# Substitutions in a minibinder against an Arthrobacter tetratricopeptide repeat protein

The target was a tetratricopeptide repeat-containing protein from an unclassified Arthrobacter.

Target sequence: MVQDALASGGSRAAQFKRGMVDGVHYLELVEPIKQLKREGQFDEALVLCYKAEAAEGDAGGREPAPWYTEQAAIVHRKLSQKDEEIAVLKGWLAKCPKAHRSGSRIAERLAKLEASK

Starting binder: NEALIQISISDKAPYHTYIVIVDKETGEIFKKMKKLKERDDLFDLIKSLNLSKFSSAKIIMDVVKSDGSDEYTEDDLKFMEKVKKLIKKLLN

Folding the sequences together gives this model.
């Protein structure tokens, strides 16, 4: 009981910290990413998108959030980096549980992109 | 407890919606993905969440534009404000 309680407390605190990117929770990176995109700082926005995806993966959960992948795909498209856009979408699908892949907005975006090749 | 709440929704049908709620004290994560028939169905989806266990929340909202634009229409801004107000009403 005491040992379980201590482990649970430590596990909960560690879980929240796993979502941090340089002291900022990955969910709090949404506005910075938007702002970098508005300022045209696309390489910096991409770095934060990839870091946020990694932190979310470390923090757990069954399905990766699609938002950061979508932003990265949008930025790759603005930079005319079609192979990179495809790669980031495929990367998300590989991490997504199989049952949820085909119904996702990431799968929809990839299908449209590949149909236009 | 204080929450971080992310809500993203597609700007066109089908309205792909993604909700993440993180309890900042425990690190506990709740995730919900749903395709909505109408954009306004988001309000009922939000009412179905158990938000009363949180006393405060940072609300991170986006309407994801199909064309990749970072610009919101006036209707988008009004919609996002309504979502934030609803969430704040549902906190305890």
């Amino acid at each position: 009981m005491v040992q379980d309680a201590l482990a649970s407390g430590g596990s909960r605190a560690a879980q929240f910290k796993r979502g941090m990117v340089d002291g900022v929770h990955y969910l709090e990176l949404v506005e910075p990413i938007k702002q970098l995109k508005r300022e045209g700082q696309f390489d910096e926005a991409l770095v934060l998108c990839y870091k946020a995806e990694a932190a979310e993966g470390d923090a757990g959960g069954r399905e990766p959030a699609p938002w950061y992948t979508e932003q990265a795909a949008i930025v790759h498209r603005k930079l005319s980096q079609k192979d990179e856009e495809i790669a980031v979408l495929k990367g998300w699908l590989a991490k997504c549980p199989k049952a949820h892949r085909s119904g996702s907005r990431i799968a929809e975006r990839l299908a449209k992109l590949e149909a236009s090749k | 407890n204080e929450a971080l709440i992310q809500i993203s929704i597609s700007d066109k049908a089908p309205y792909h919606t993604y909700i993440v709620i993180v309890d900042k004290e425990t690190g506990e994560i709740f995730k919900k993905m749903k395709k909505l028939k109408e954009r306004d169905d988001l309000f009922d989806l939000i009412k179905s969440l158990n938000l009363s266990k949180f006393s405060s929340a940072k609300i991170i909202m986006d309407v994801v534009k199909s064309d990749g634009s970072d610009e919101y229409t006036e209707d988008d801004l009004k919609f996002m404000e309504k979502v934030k107000k609803l969430i704040k009403k549902l906190l305890n």

All structures and binding effects described here were computed, and none was measured.

## 1. V20Y/I60R

Binder Val20, on strand 2, and Ile60, on strand 4, both lay against target Leu27, with Ile60 also reaching Val30. The mutant's modelled interface was likely as good as that of the starting design, which remained the current lead. Tyr20 hydrogen-bonded to the target's Ala65 backbone and Arg60 paired with its Glu28, but lost packing on Leu27 may have offset these additions.

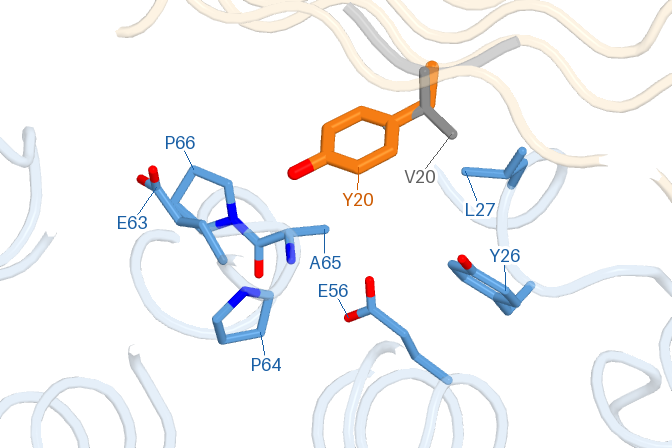
V20Y near target Leu27 and Ala65, with the old side chain gray, the new one orange and target residues blue. Only one of the repeated predictions is pictured each time, with dashes for its possible hydrogen bonds; the text goes by what most predictions agree on, which may be fewer bonds.

## 2. D23S/M33R

Binder Asp23, on strand 2, grazed target Phe16, while Met33, on strand 3, rested against target Glu63. With D23S/M33R, the binder was predicted to bind better, and this became the current lead. Arg33 formed a salt bridge with Glu63 and hydrogen bonds to the target backbone at His100 and Gly103. Ser23 added no contacts, so the arginine seemed the likelier contributor.

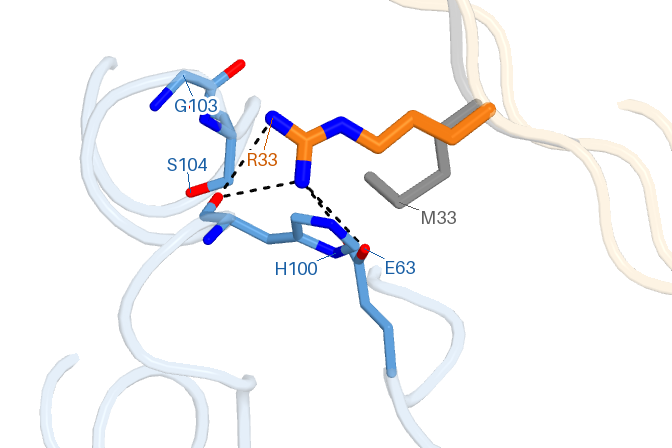
M33R with target Glu63, His100, Gly103 and Ser104.

## 3. L4A/K24T

Binder Leu4, on strand 1, nestled among target Phe16, His25, Leu27 and Glu28, and the binder's loop residue Lys24 also met Phe16. Once both were replaced, the modelled interaction was weaker than the current lead's. Ala4 only skimmed Leu27 and Thr24 only skimmed Phe16, suggesting that the shorter pair left this patch poorly covered.

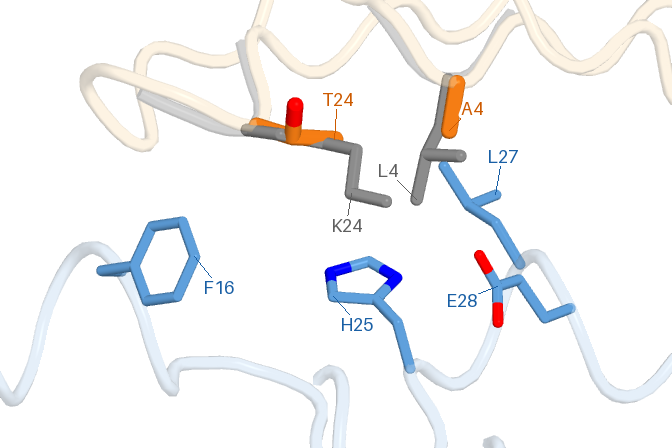
L4A/K24T with target Phe16, His25, Leu27 and Glu28.

## 4. L4F/R33V

Binder Leu4 covered the target's Phe16 patch, and Arg33 linked target Glu63 to the backbone around His100. As a result of L4F/R33V, predicted affinity decreased. Phe4 kept leucine's partners, whereas Val33 merely leaned on Glu63. Losing arginine's polar bonds was a plausible cause, although phenylalanine may have contributed.

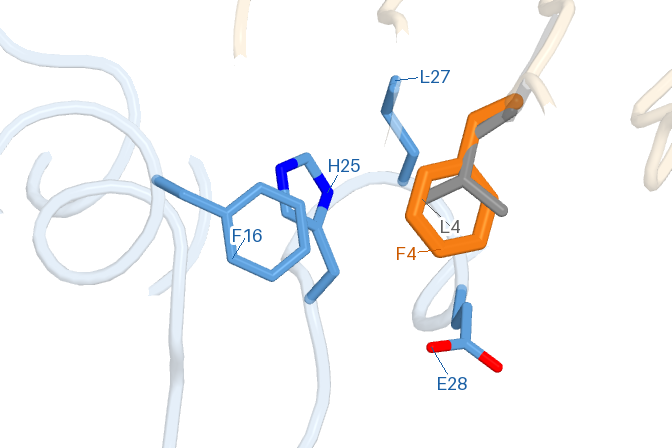
L4F beside target Phe16, His25, Leu27 and Glu28.

## 5. L4Y/V20I

Binder Leu4 and Val20 shared target Leu27 as a partner. The L4Y/V20I mutant showed essentially no change in computed affinity. Tyr4 retained leucine's contacts and hydrogen-bonded to target Glu28, while binder Ile20 and Ile60 lost close contact with Leu27. These effects may have cancelled.

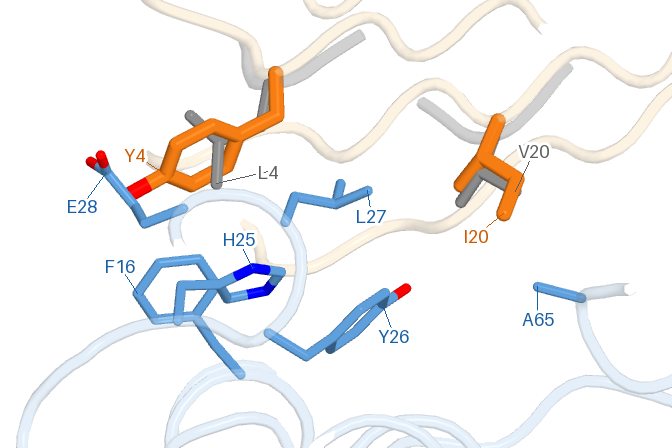
L4Y/V20I near target Phe16, Leu27, Glu28 and Ala65.

## 6. S10E/P14A

Binder Ser10, on strand 1, and Pro14, in a loop, brushed target Arg105 and Glu108 respectively. Predicted affinity after S10E/P14A was about unchanged. Ala14 made no lasting contact. Glu10 lay against Arg105 but also approached target Glu70 and Glu108, whose like charges may have negated any benefit.

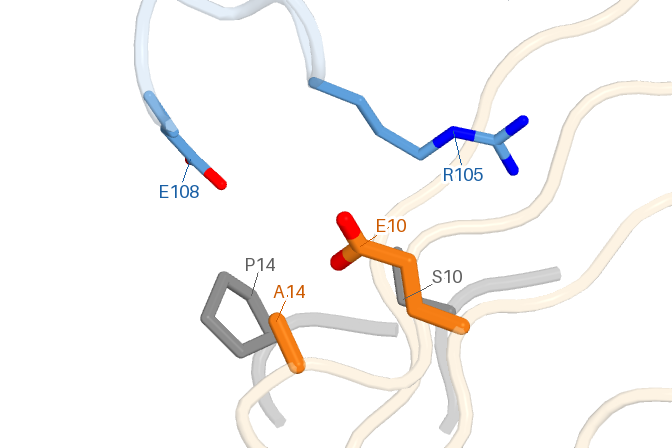
S10E/P14A with target Arg105 and Glu108.

## 7. D62K

Binder Asp62, on strand 4, formed a salt bridge with target Lys34 and a hydrogen bond with target Trp67. The modelled interface for D62K was likely on a par with the current lead's. Lys62 lost both bonds but lay along target Val30 and Trp67, and binder Gln6 gained hydrogen bonds, perhaps compensating for the charge reversal.

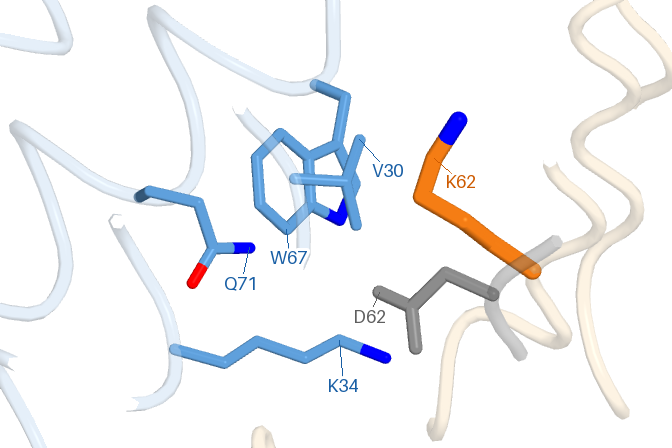
D62K among target Val30, Lys34, Trp67 and Gln71.

## 8. R33K

Binder Arg33 held target Glu63 and the backbone of His100 and Gly103. With lysine there, the binder ended up binding worse in the prediction. Lys33 kept the salt bridge but lost the backbone bonds. Positive charge alone thus seemed insufficient, probably because arginine's guanidinium group can donate hydrogen bonds in several directions at once.

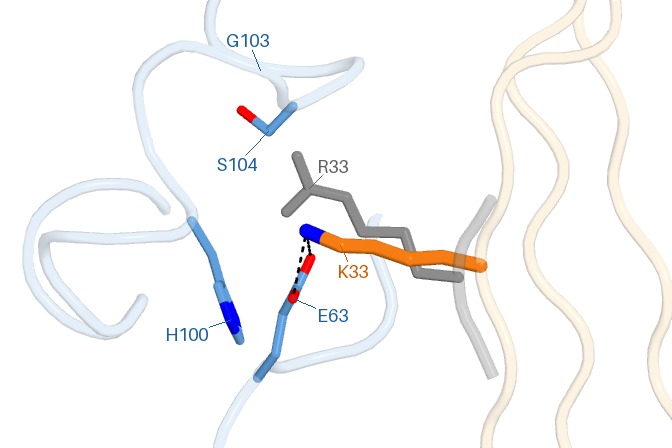
R33K with target Glu63, His100, Gly103 and Ser104.

## 9. L4Q/K24Q

Binder Leu4 and Lys24 both pressed against target Phe16. Once both became glutamine, the predicted interaction was severely undermined. Gln4 hydrogen-bonded to target His25 and Glu28, but Gln24 disengaged, and binder Val22 also lost Phe16. The new polar bonds apparently could not replace nonpolar cover over that aromatic ring.

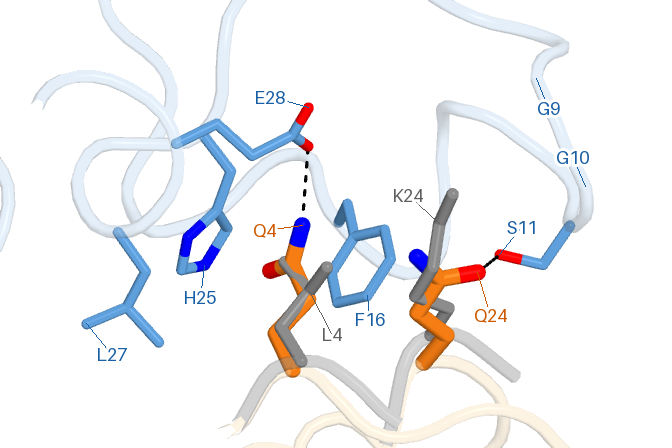
L4Q/K24Q near target Phe16, His25, Leu27 and Glu28.

## 10. K35Q/M61D

Binder Lys35, on strand 3, and Met61, on strand 4, made only glancing contact with target Gly103 and Lys34 respectively. Following K35Q/M61D, computed affinity held. Gln35 gained a hydrogen bond to the Gly103 backbone and Asp61 stayed marginal, consistent with both positions being peripheral.

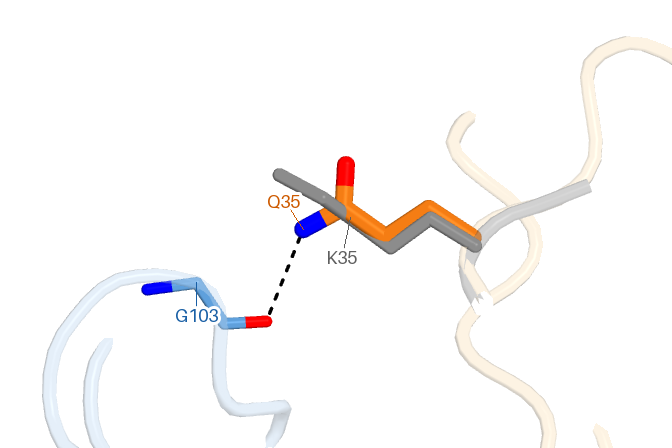
K35Q beside target Gly103.

## 11. L4V/K35M

Binder Leu4 spanned the target's Phe16 patch, while Lys35 just reached target Gly103. The L4V/K35M mutant showed no appreciable change in predicted affinity. Val4 still met target Phe16 and Leu27, and Met35 remained at the fringe. A smaller aliphatic residue at position 4 appeared adequate.

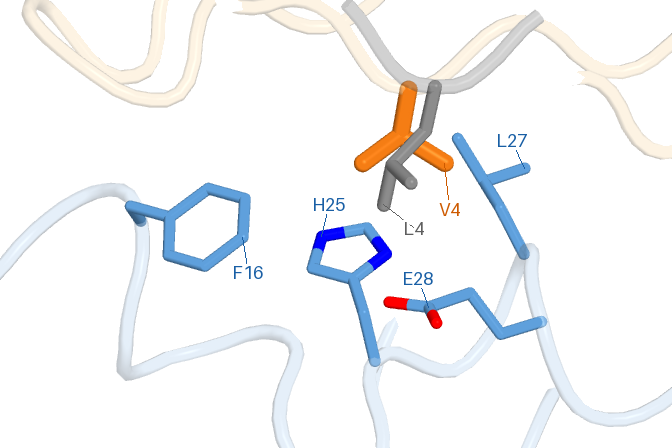
L4V with target Phe16, His25, Leu27 and Glu28.

## 12. L4F/E28Q

Binder Leu4 touched target Phe16, His25, Leu27 and Glu28, whereas the binder's own Glu28, on strand 3, had no persistent target partner. Predicted affinity after L4F/E28Q was reduced. Phe4 kept the same neighbors and Gln28 gained none, but binder Val20 lost target Leu27. The ring may have disturbed local packing, though it was never tested alone and the similarly bulky tyrosine had been tolerated alongside V20I.

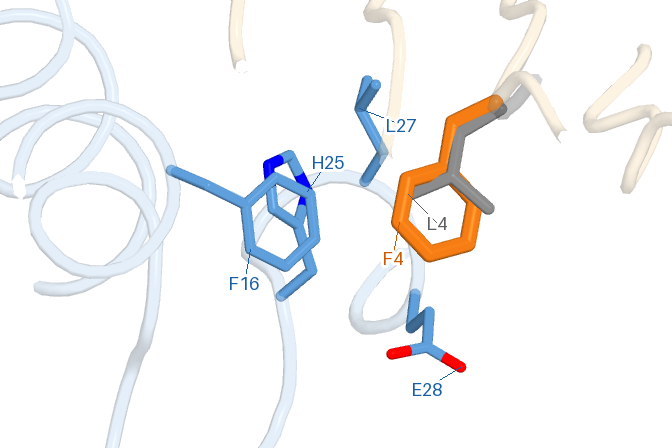
L4F among target Phe16, His25, Leu27 and Glu28.

## 13. L4V

Here binder Leu4, on the target's Phe16 patch, was shortened on its own. The modelled interface likely equalled that of the current lead. Val4 retained only target Leu27, while binder Gln6 gained hydrogen bonds to that residue's backbone and to target Tyr68. This tolerance suggested that replacing binder Lys24 had contributed to the losses in mutants 3 and 9.

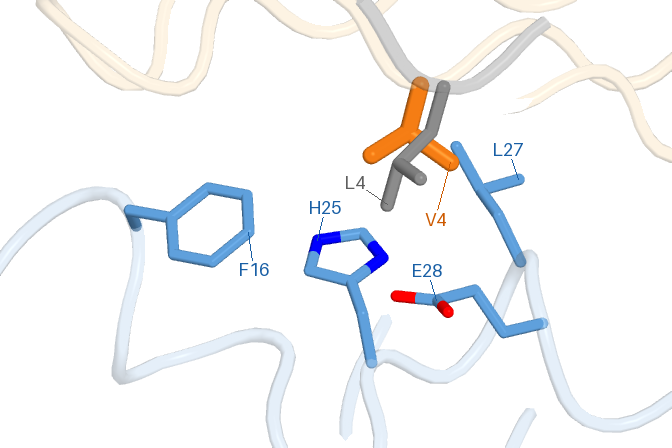
L4V near target Phe16, His25, Leu27 and Glu28.

## 14. G68D

Binder Gly68 sat in a loop, scarcely reaching target Ile74. With G68D, the binder was predicted to bind better, and the mutant became the current lead. Asp68 settled against Ile74 and formed salt bridges with target Arg77 and Arg109, so the gain probably came from placing a carboxylate by these positive charges. Elsewhere, binder Glu25 paired with target Arg12.

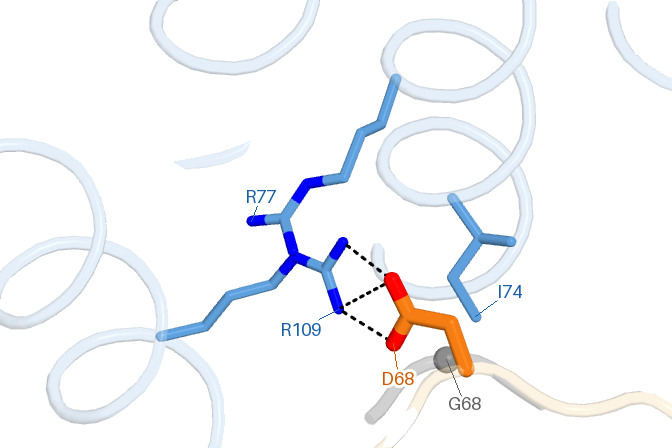
G68D with target Ile74, Arg77 and Arg109.

## 15. V20R/E25Y

Binder Val20 contacted target Leu27, and the binder's loop residue Glu25 paired with target Arg12. Once V20R/E25Y was made, the modelled interaction stayed about as strong as in the current lead. Arg20 bonded to target Tyr26, Glu56 and the Glu63 backbone, but binder Lys31 lost its bridge to Glu56 and Tyr25 only grazed Arg12. It looked like an even exchange.

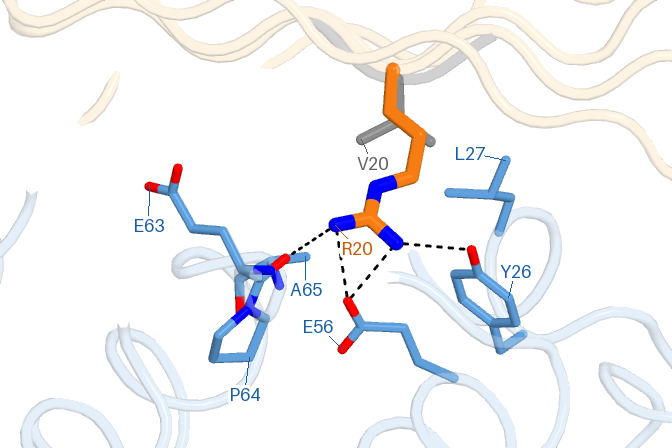
V20R among target Tyr26, Leu27, Glu56 and Glu63.

## 16. H16W/D68I

Binder His16, on strand 2, hydrogen-bonded to target Arg105 and Glu108, while Asp68 bridged target Arg77 and Arg109. As a result of H16W/D68I, predicted affinity fell. Trp16 kept histidine's bonds and added contacts, and Ile68 lay against target Arg77 and Lys78. The missing salt bridges were the likeliest explanation, though neither substitution was tested separately.

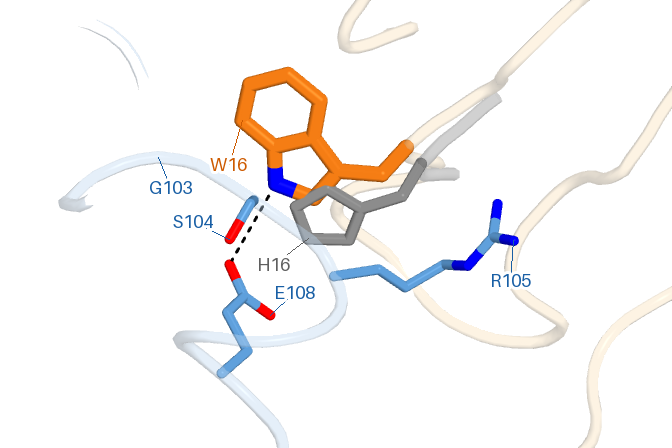
H16W with target Gly103, Ser104, Arg105 and Glu108.

## 17. V20T/V83A

Binder Val20 rested on target Leu27, whereas Val83, in the binder's second helix, made no consistent target contact. The V20T/V83A mutant showed a gain in computed affinity and became the current lead. Thr20 still met Leu27, Ala83 stayed out of the interface, and binder Lys31 added contact with target Glu63. These small changes did not explain the gain or show which substitution mattered.

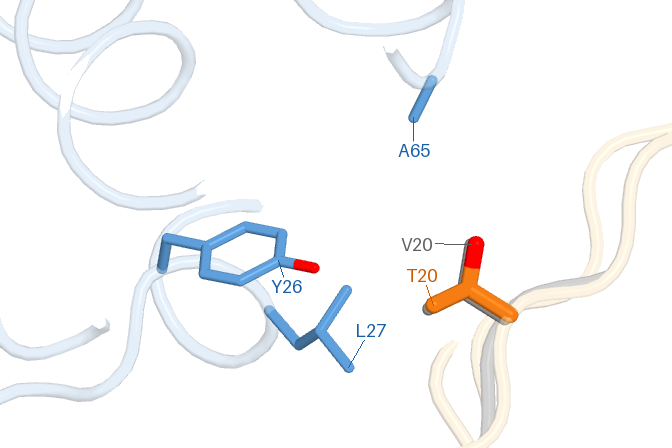
V20T beside target Tyr26, Leu27 and Ala65.

## 18. I60W

Binder Ile60 lay across target Leu27 and Val30. Predicted affinity after I60W was essentially unchanged. Trp60 kept both partners and extended to target Glu28, which binder Leu4 gave up. The larger ring seemed mainly to redistribute contacts.

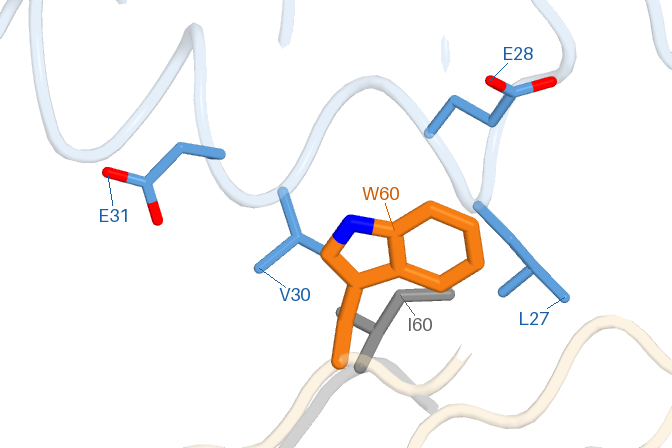
I60W with target Leu27, Glu28, Val30 and Glu31.

## 19. Q6S/Y72T

Binder Gln6, on strand 1, touched target Leu27 and hydrogen-bonded to target Tyr68, while the binder's loop residue Tyr72 bonded to target Lys34. The modelled interface for Q6S/Y72T likely matched the current lead's. Ser6 still met Leu27, but both hydrogen bonds disappeared, suggesting that they had contributed little.

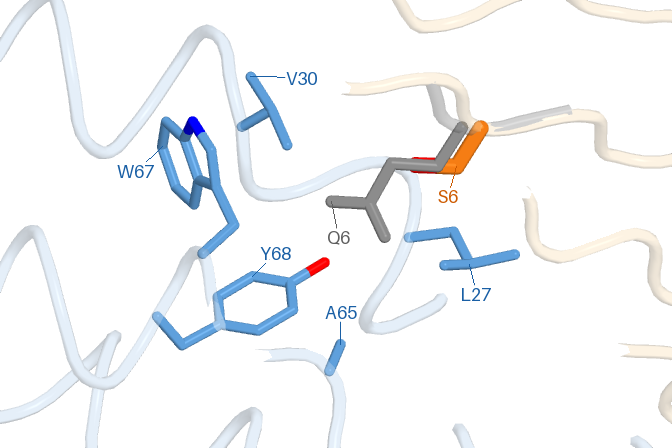
Q6S near target Leu27, Val30 and Tyr68.

## The final design and what the target favored

The best design was mutant 17, which carried V20T/D23S/M33R/G68D/V83A and was predicted to bind far better than the starting binder, with a confidently modelled interface.

Final binder: NEALIQISISDKAPYHTYITIVSKETGEIFKKRKKLKERDDLFDLIKSLNLSKFSSAKIIMDVVKSDDSDEYTEDDLKFMEKAKKLIKKLLN

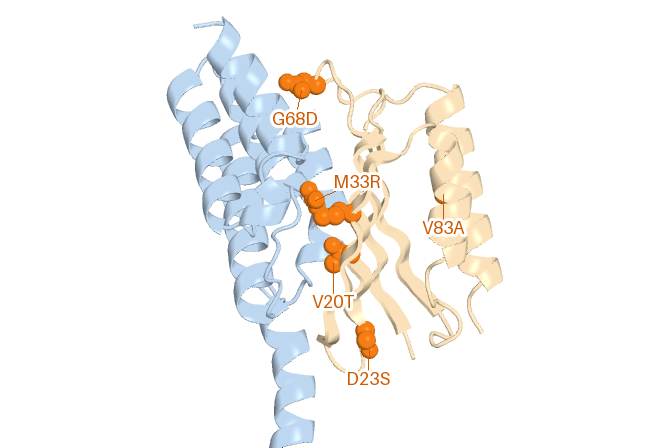
The final complex, with the target pale blue, the binder pale orange and side chains that differ from the start as orange spheres.

The predictions most clearly favored two charged binder residues that each engaged several partners. Arginine at position 33 reached both target Glu63 and the His100 backbone, and aspartate at position 68 paired with target Arg77 and Arg109.

They also favored keeping target Phe16 and Leu27 covered, through binder Leu4, Val22, Lys24 and Ile60. Leucine or valine served at position 4, and isoleucine or tryptophan at 60. Position 20 accepted varied side chains, with threonine favored in combination with Ala83. Binder His16, Tyr18 and Lys31 supplied further bonds around target Arg105, Glu108 and Glu56, although their individual importance was untested.

The changes to avoid, according to the predictions, were replacing binder Arg33, even with lysine, giving up the carboxylate at 68, and putting small or neutral polar residues at 4 and 24 together. Phenylalanine at 4 was also suspect. Extra bulk or an additional peripheral hydrogen bond generally brought no predicted gain.